# Side-chain substitutions in a minibinder against a Chitinophaga methyltransferase

A tryptophan in a proline-rich loop is the most distinctive residue of this site on a class I SAM-dependent methyltransferase from Chitinophaga. All structures and binding outcomes described here come from computation, and none has been measured.

Target sequence: MTAEEALRLIRLPHPASTEPQTWADLGAGQGLFSQALLRQLPANSQVYAVDRDTTPPKSPGIVPQIMNFVTEEWPFPPLNGILMANSLHFVQDQHAFLRRAAKHLLPGGILLFVEYDTDTPNPWVPFPLSFSTLQALLRDLGLHPLQKIHTMPSKFGRAQLYSAWHEYARQ

Starting 65-residue minibinder: MTEAERIVREVLAKYPDIDDPDDFHMAIVDRVLGDPDVSPGTPEEREEADKIERRIFEERARELR

The predicted pose of the binder on its target:
Amino acid sequence: MTAEEALRLIRLPHPASTEPQTWADLGAGQGLFSQALLRQLPANSQVYAVDRDTTPPKSPGIVPQIMNFVTEEWPFPPLNGILMANSLHFVQDQHAFLRRAAKHLLPGGILLFVEYDTDTPNPWVPFPLSFSTLQALLRDLGLHPLQKIHTMPSKFGRAQLYSAWHEYARQ
Amino acid sequence: MTEAERIVREVLAKYPDIDDPDDFHMAIVDRVLGDPDVSPGTPEEREEADKIERRIFEERARELR
Repeated sequence: MTAEEALRLIRLPHPASTEPQTWADLGAGQGLFSQALLRQLPANSQVYAVDRDTTPPKSPGIVPQIMNFVTEEWPFPPLNGILMANSLHFVQDQHAFLRRAAKHLLPGGILLFVEYDTDTPNPWVPFPLSFSTLQALLRDLGLHPLQKIHTMPSKFGRAQLYSAWHEYARQ
Repeated sequence: MTEAERIVREVLAKYPDIDDPDDFHMAIVDRVLGDPDVSPGTPEEREEADKIERRIFEERARELR
């Protein structure tokens, strides 16, 4: 996936604030989406690039964190947003996980997802979430609406990716 | 050879020039998505599939150096 494709997937419809933002990219891998996210954020923003197995490259505004974000306590300050690009589908108890994750968001904070639009599991996508499945999950948690940003085919032509976001309650 | 290794090697053969580990992963997902012959896997099988993917990709990367 190119940097431009990543940016299109996670481009939010308008800036939430002009103040510096703090986000976590959970399952950041090589940092492609962490970098794309940072380019959208106000100056002096930070992205915690979190991965269990891969050390994302350190760069200005990117803070690498090697940890298991499912099982370990989060060392981050309160967050303006959480990005999960192709990482929620590795979490078995997604309901419990998202309930805990939402507690780390400041009022008006963003949940931002990129996933394959399928419900058929396989060893590489064990807990898939089609858009309608993720929407239903978030509704059950009281984290609705989930708004779709973009859809695109994978580079290899068969898989469909979608991106979607939710604004956490301001109260 | 396990089913995971067979699939990973099939993808590498189809896309011999892939040098980005994230693109390689996506190629595997694209190959298996909606395939009725690929089982969901146990937790152990899923962990083994990840290890196989990483090992085979790193072996190819070393050979190209």

In the starting complex, all three binder helices touch that tryptophan, the target's Trp124. Binder helix 2 also runs along the target loop from Ser154 to Ala159, while helix 3 reaches the target's Arg52 and Asp53. Every substitution below is made in the binder and compared with the working design, the best sequence up to that point.

## 1. Ile28 to Phe and Glu47 to Arg

This variant is predicted to bind far more weakly than the working design. Originally, Ile28 in helix 2 lies against the target's Trp124, and Glu47 in helix 3 forms a salt bridge with the target's Arg52. The variant cannot be placed reliably on the target. Crowding of the tryptophan and repulsion between arginines are both plausible, but cannot be separated.

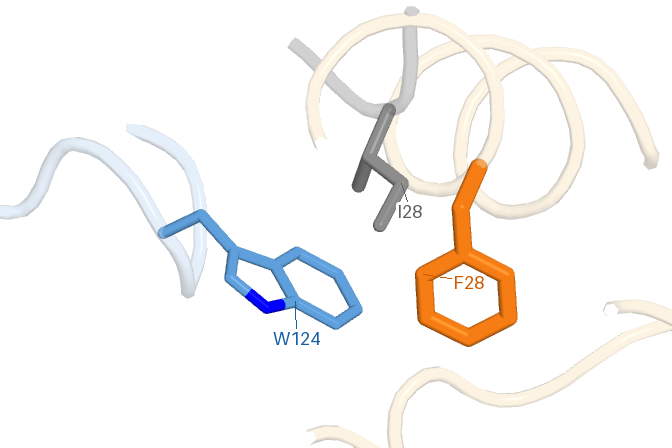
Ile28 to Phe beside the target's Trp124, with the old side chain in gray, the new one in orange and target residues in blue. These views use one predicted model apiece and draw its polar contacts as dashes; the description keeps to bonds found in a majority of the models.

## 2. Met26 to Arg

The prediction classes this substitution as roughly affinity-neutral. Met26 in helix 2 contacts the target's Ser154 and Phe156; arginine keeps Phe156 and exchanges Ser154 for the target's Met1. Its long aliphatic stem may stand in for methionine against the ring. Met26 stays.

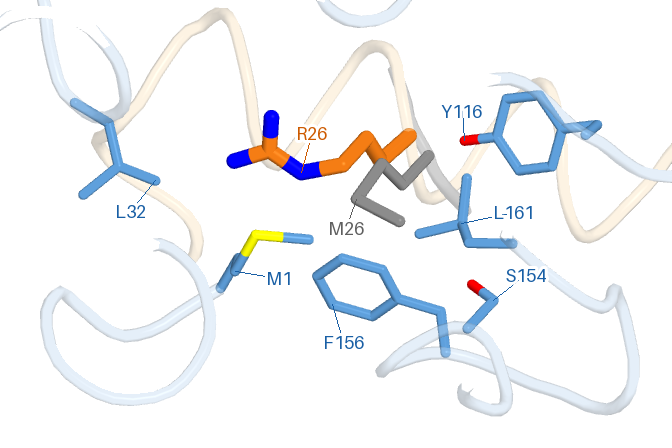
Met26 to Arg among target residues including Met1, Ser154 and Phe156.

## 3. Asp23 to Phe

According to the prediction, this variant binds worse than the working design. Asp23 in helix 2 hydrogen-bonds to the backbone of the target's Met1 and pairs with the target's Lys155. Phenylalanine can do neither and merely rests on Met1. The binder's Met26 also loses the target's Ser154 and Phe156, so the cost may extend beyond the polar bonds.

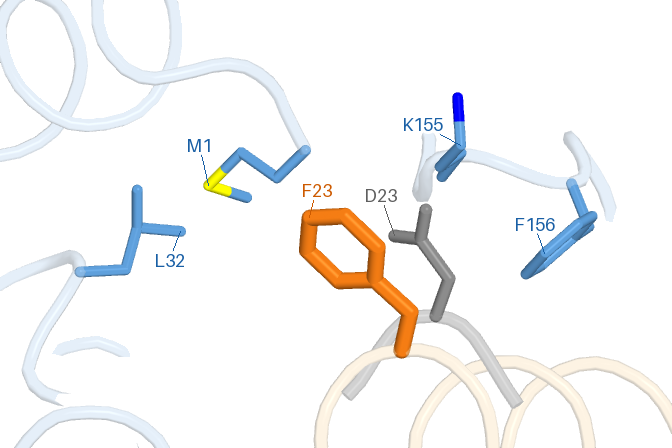
Asp23 to Phe with the target's Met1, Leu32, Lys155 and Phe156.

## 4. Tyr15 to Glu

With glutamate at this loop position, affinity is expected to be about unchanged. Like tyrosine, it touches the target's Phe156. Nearby, the binder's Ile18 loses that ring and Asp23 loses its salt bridge, while Asp22 gains a hydrogen bond to the backbone of the target's Gln30. These shifts may offset one another, and Tyr15 is retained.

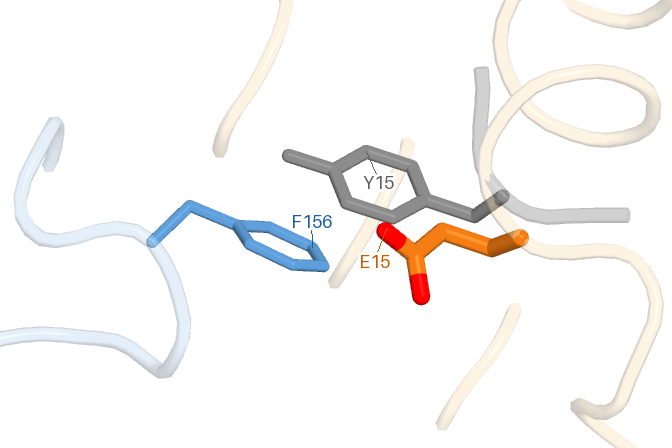
Tyr15 to Glu beside the target's Phe156.

## 5. Ser39 to Gly

Introducing glycine here increases predicted affinity. Ser39, in the loop between helices 2 and 3, only grazes the target's Asn122 and Pro123, and glycine adds an equally faint contact with the target's Pro121. The contacts do not explain the gain, although glycine's backbone freedom may help the loop settle. Gly39 enters the working design.

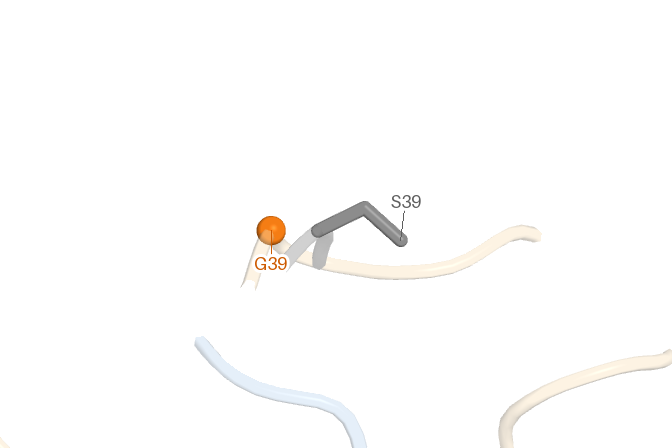
Ser39 to Gly, with no target residue near enough to be drawn.

## 6. Gly41 to Arg

The calculation places this variant far below the working design. Gly41, in the same loop, brushes the target's Pro123. Arginine makes no lasting target contact, and the binder's Val38 now lies against that proline. The loop may need a backbone conformation that glycine adopts more easily.

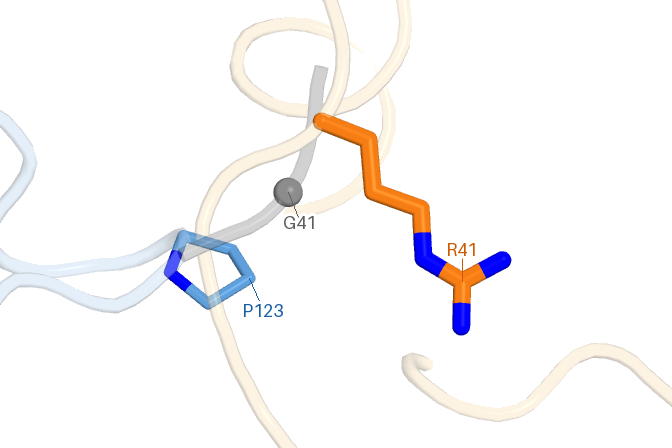
Gly41 to Arg near the target's Pro123.

## 7. Tyr15 to Ile

This variant is predicted to show weaker binding than the working design. Isoleucine still touches the target's Phe156, but the binder's Ile18 and Met26 both lose that ring. Since glutamate is tolerated here, loss of aromaticity alone is an unlikely cause. The β-branched shape may instead disturb the neighboring side chains.

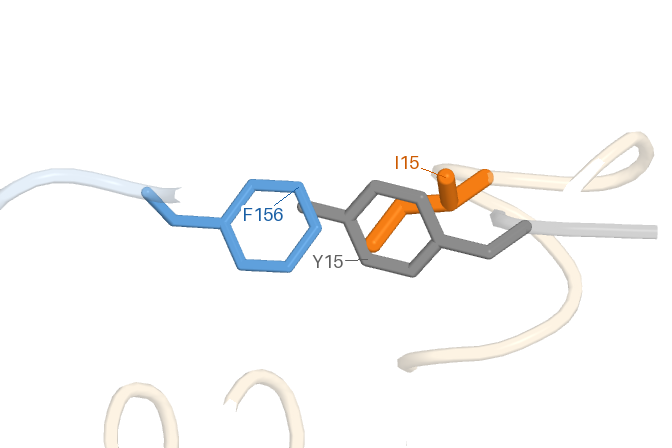
Tyr15 to Ile beside the target's Phe156.

## 8. Ala4 to Met

This substitution is predicted to be essentially affinity-neutral. Ala4 in helix 1 touches the target's Trp124, and methionine also reaches the target's Pro123. The binder's Val8 and Ala49 gain contacts with Trp124 and Pro123, respectively. There appears to be room for a longer side chain but little reward, and Ala4 remains.

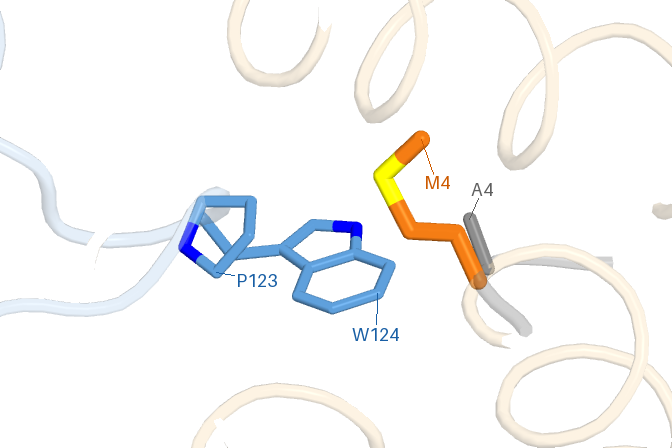
Ala4 to Met with the target's Pro123 and Trp124.

## 9. Asp23 to Tyr

The model has this variant binding worse than the working design. Tyrosine lies against the target's Met1, Lys155 and Phe156, but gives up aspartate's hydrogen bond and salt bridge. With both aromatic replacements faring worse, a small acidic side chain appears to suit this position better than added packing does.

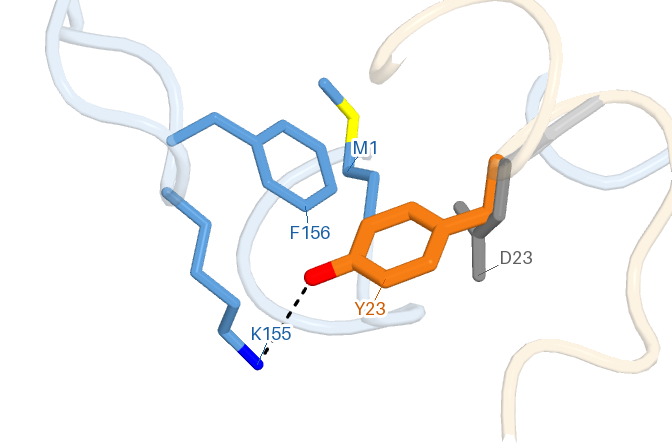
Asp23 to Tyr with the target's Met1, Lys155 and Phe156.

## 10. Glu53 to Thr

Once threonine occupies this helix 3 position, predicted affinity is higher. Both side chains hydrogen-bond to the target's Trp124. With threonine, the binder's Val8 joins the packing around the tryptophan, and the backbone of its Leu33 gains a hydrogen bond to the target's Arg158. A shorter, uncharged partner may hold the tryptophan at less cost in flexibility and desolvation. Thr53 is carried forward with Gly39.

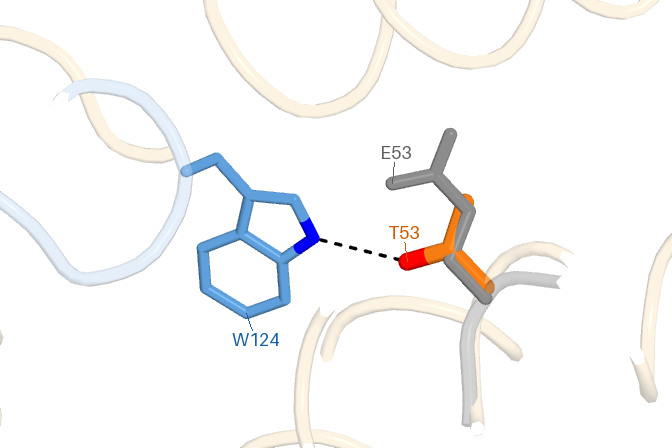
Glu53 to Thr beside the target's Trp124.

## 11. Tyr15 to Phe and Asp30 to Arg

Introducing this pair sharply decreases predicted affinity. Beforehand, Tyr15 contacts the target's Phe156, while Asp30 in helix 2 hydrogen-bonds to the target's Ser154 and to the backbone of its Arg158 and Ala159. No dependable binding mode emerges for the variant. A long cation would plausibly disrupt that network, though the two substitutions are not tested separately.

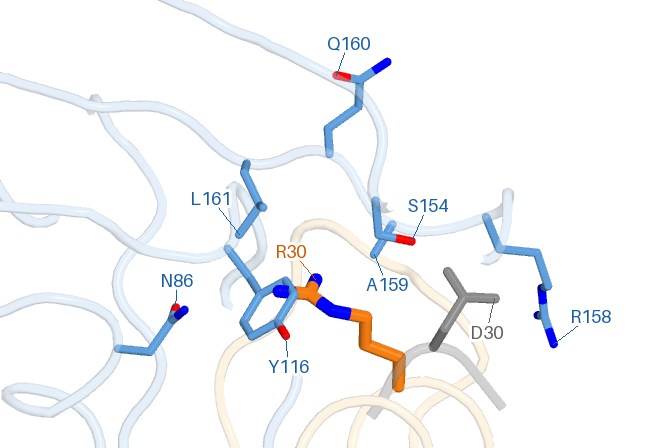
Asp30 to Arg, with the variant overlaid on the earlier design's pose, among target residues including Ser154, Arg158 and Ala159.

## 12. Asp20 to Glu

The calculation puts this variant about level with the working design. Either acid at this loop position makes only marginal contact with the target's Gln30. The extra methylene keeps the charge and finds no new partner, so Asp20 stays.

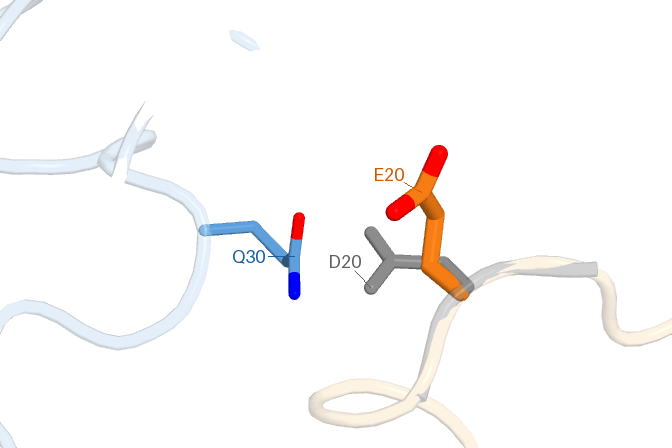
Asp20 to Glu near the target's Gln30.

## 13. Val32 to Thr and Ala49 to Val

This variant is expected to bind more weakly than the working design. Val32 in helix 2 contacts the target's Asn122 and Trp124; threonine gains a hydrogen bond to Asn122 but leaves the tryptophan. In helix 3, valine keeps Ala49's contact with Trp124 and adds the target's Pro123. The binder's Arg31 and Leu33 also lose their backbone hydrogen bonds to the target's Arg158. Reduced nonpolar cover or a shifted helix could be responsible, and neither substitution can be singled out.

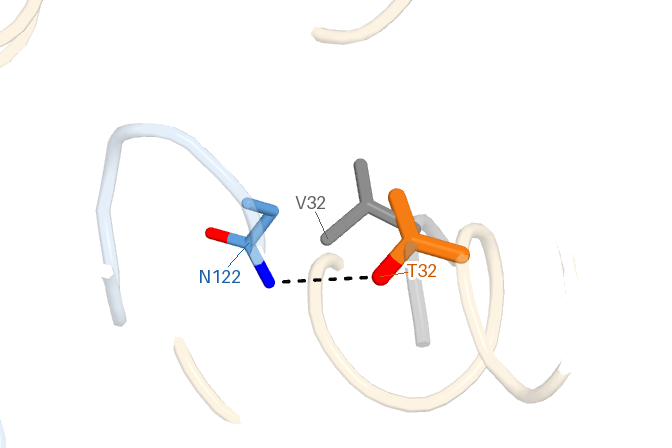
Val32 to Thr beside the target's Asn122, with the earlier binder overlaid on the new pose.

## 14. Asp30 to Glu

The prediction classes this substitution as affinity-reducing. Glutamate keeps the charge and the contact with the target's Phe156, yet loses aspartate's hydrogen bonds to the target's Ser154, Arg158 and Ala159. The backbone bond from the binder's Arg31 to Arg158 also disappears. The loop seems to need a carboxylate at aspartate's shorter reach, so negative charge alone is insufficient.

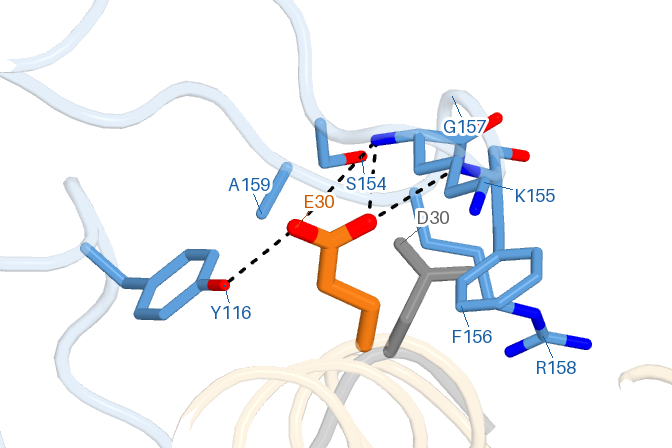
Asp30 to Glu with the target's Tyr116 and its loop from Ser154 to Ala159.

## 15. Arg31 to His

According to the prediction, this variant binds much like the working design. Both residues at this helix 2 position hydrogen-bond to the target's Arg158 through their backbone, which probably explains why the side chain matters little. Arg31 is kept.

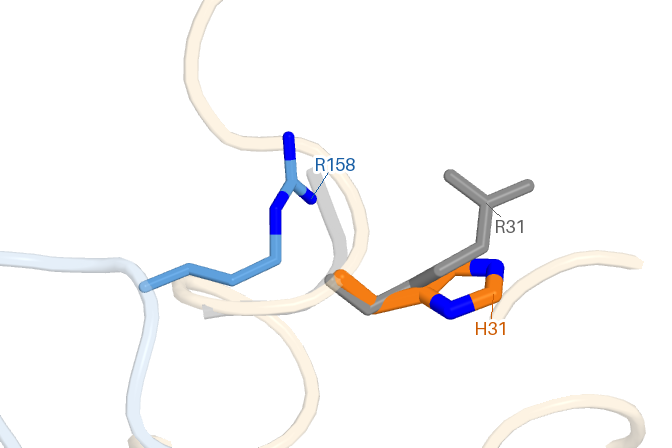
Arg31 to His beside the target's Arg158.

## 16. Phe24 to Leu and Arg46 to Ile

With both in the sequence, affinity is computed to be higher. Position 24 in helix 2 has no persistent target contact with either side chain. Arg46 in helix 3 touches the target's Pro123, Pro126 and Phe127, whereas isoleucine keeps only Pro126. The binder's His25 gains a hydrogen bond to the target's Tyr116, and its Asp20 gains one to the backbone of the target's Met1, although contacts with the target's Arg158 and Thr118 are lost. The helices may sit slightly differently, but the gain belongs to the pair, and both are kept.

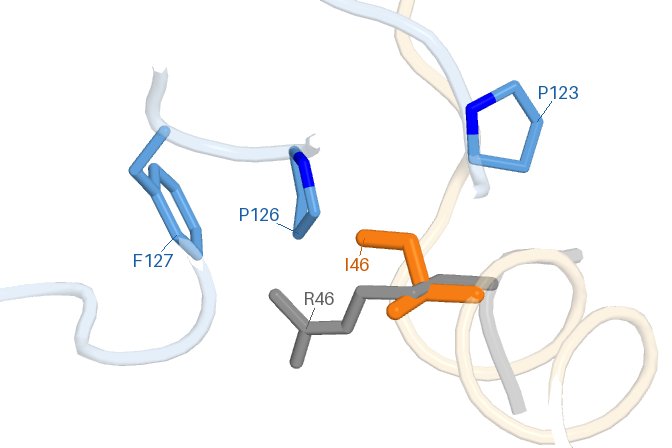
Arg46 to Ile with the target's Pro123, Pro126 and Phe127.

## The final design and what the target favors

The best design overall combines Phe24 to Leu, Ser39 to Gly, Arg46 to Ile and Glu53 to Thr. It is predicted to bind far better than the starting design, with a confidently modelled interface.

Final sequence: MTEAERIVREVLAKYPDIDDPDDLHMAIVDRVLGDPDVGPGTPEEIEEADKITRRIFEERARELR

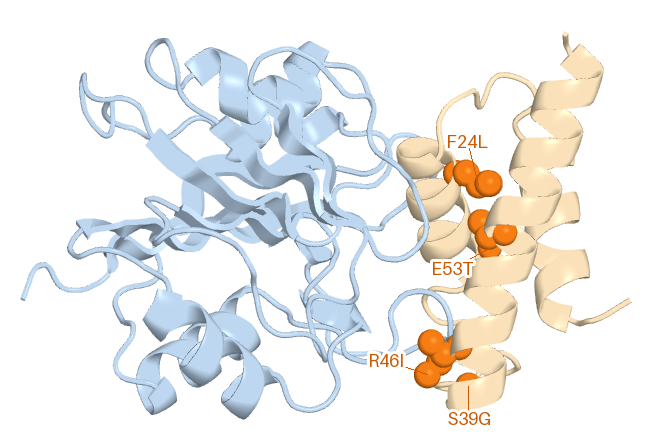
The final complex, with the target in pale blue, the binder in pale orange and the side chains that differ from the start as orange spheres.

The predictions favor a binder that holds two target aromatics. Around Trp124, the binder supplies aliphatic Ala4, Ile7, Val8, Ile28, Val32 and Ala49, together with His25 and a short hydrogen-bonding Thr53. Around Phe156 it supplies Tyr15, Ile18, Met26 and Ala27, with some tolerance for long, charged side chains at positions 15 and 26.

The polar positions appear more exacting. The models favor aspartate at binder position 30, against the backbone of the target's Gly157 to Ala159, and at position 23, beside the target's Met1 and Lys155. They also favor glycine at binder positions 39 and 41, and the final design preserves the salt bridge from its Glu47 to the target's Arg52.

The predictions argue against aromatics at binder position 23, isoleucine at 15, arginine at 41 and even the conservative glutamate at 30. Additional contacts alone, as with methionine at 4 or tyrosine at 23, bring no predicted gain.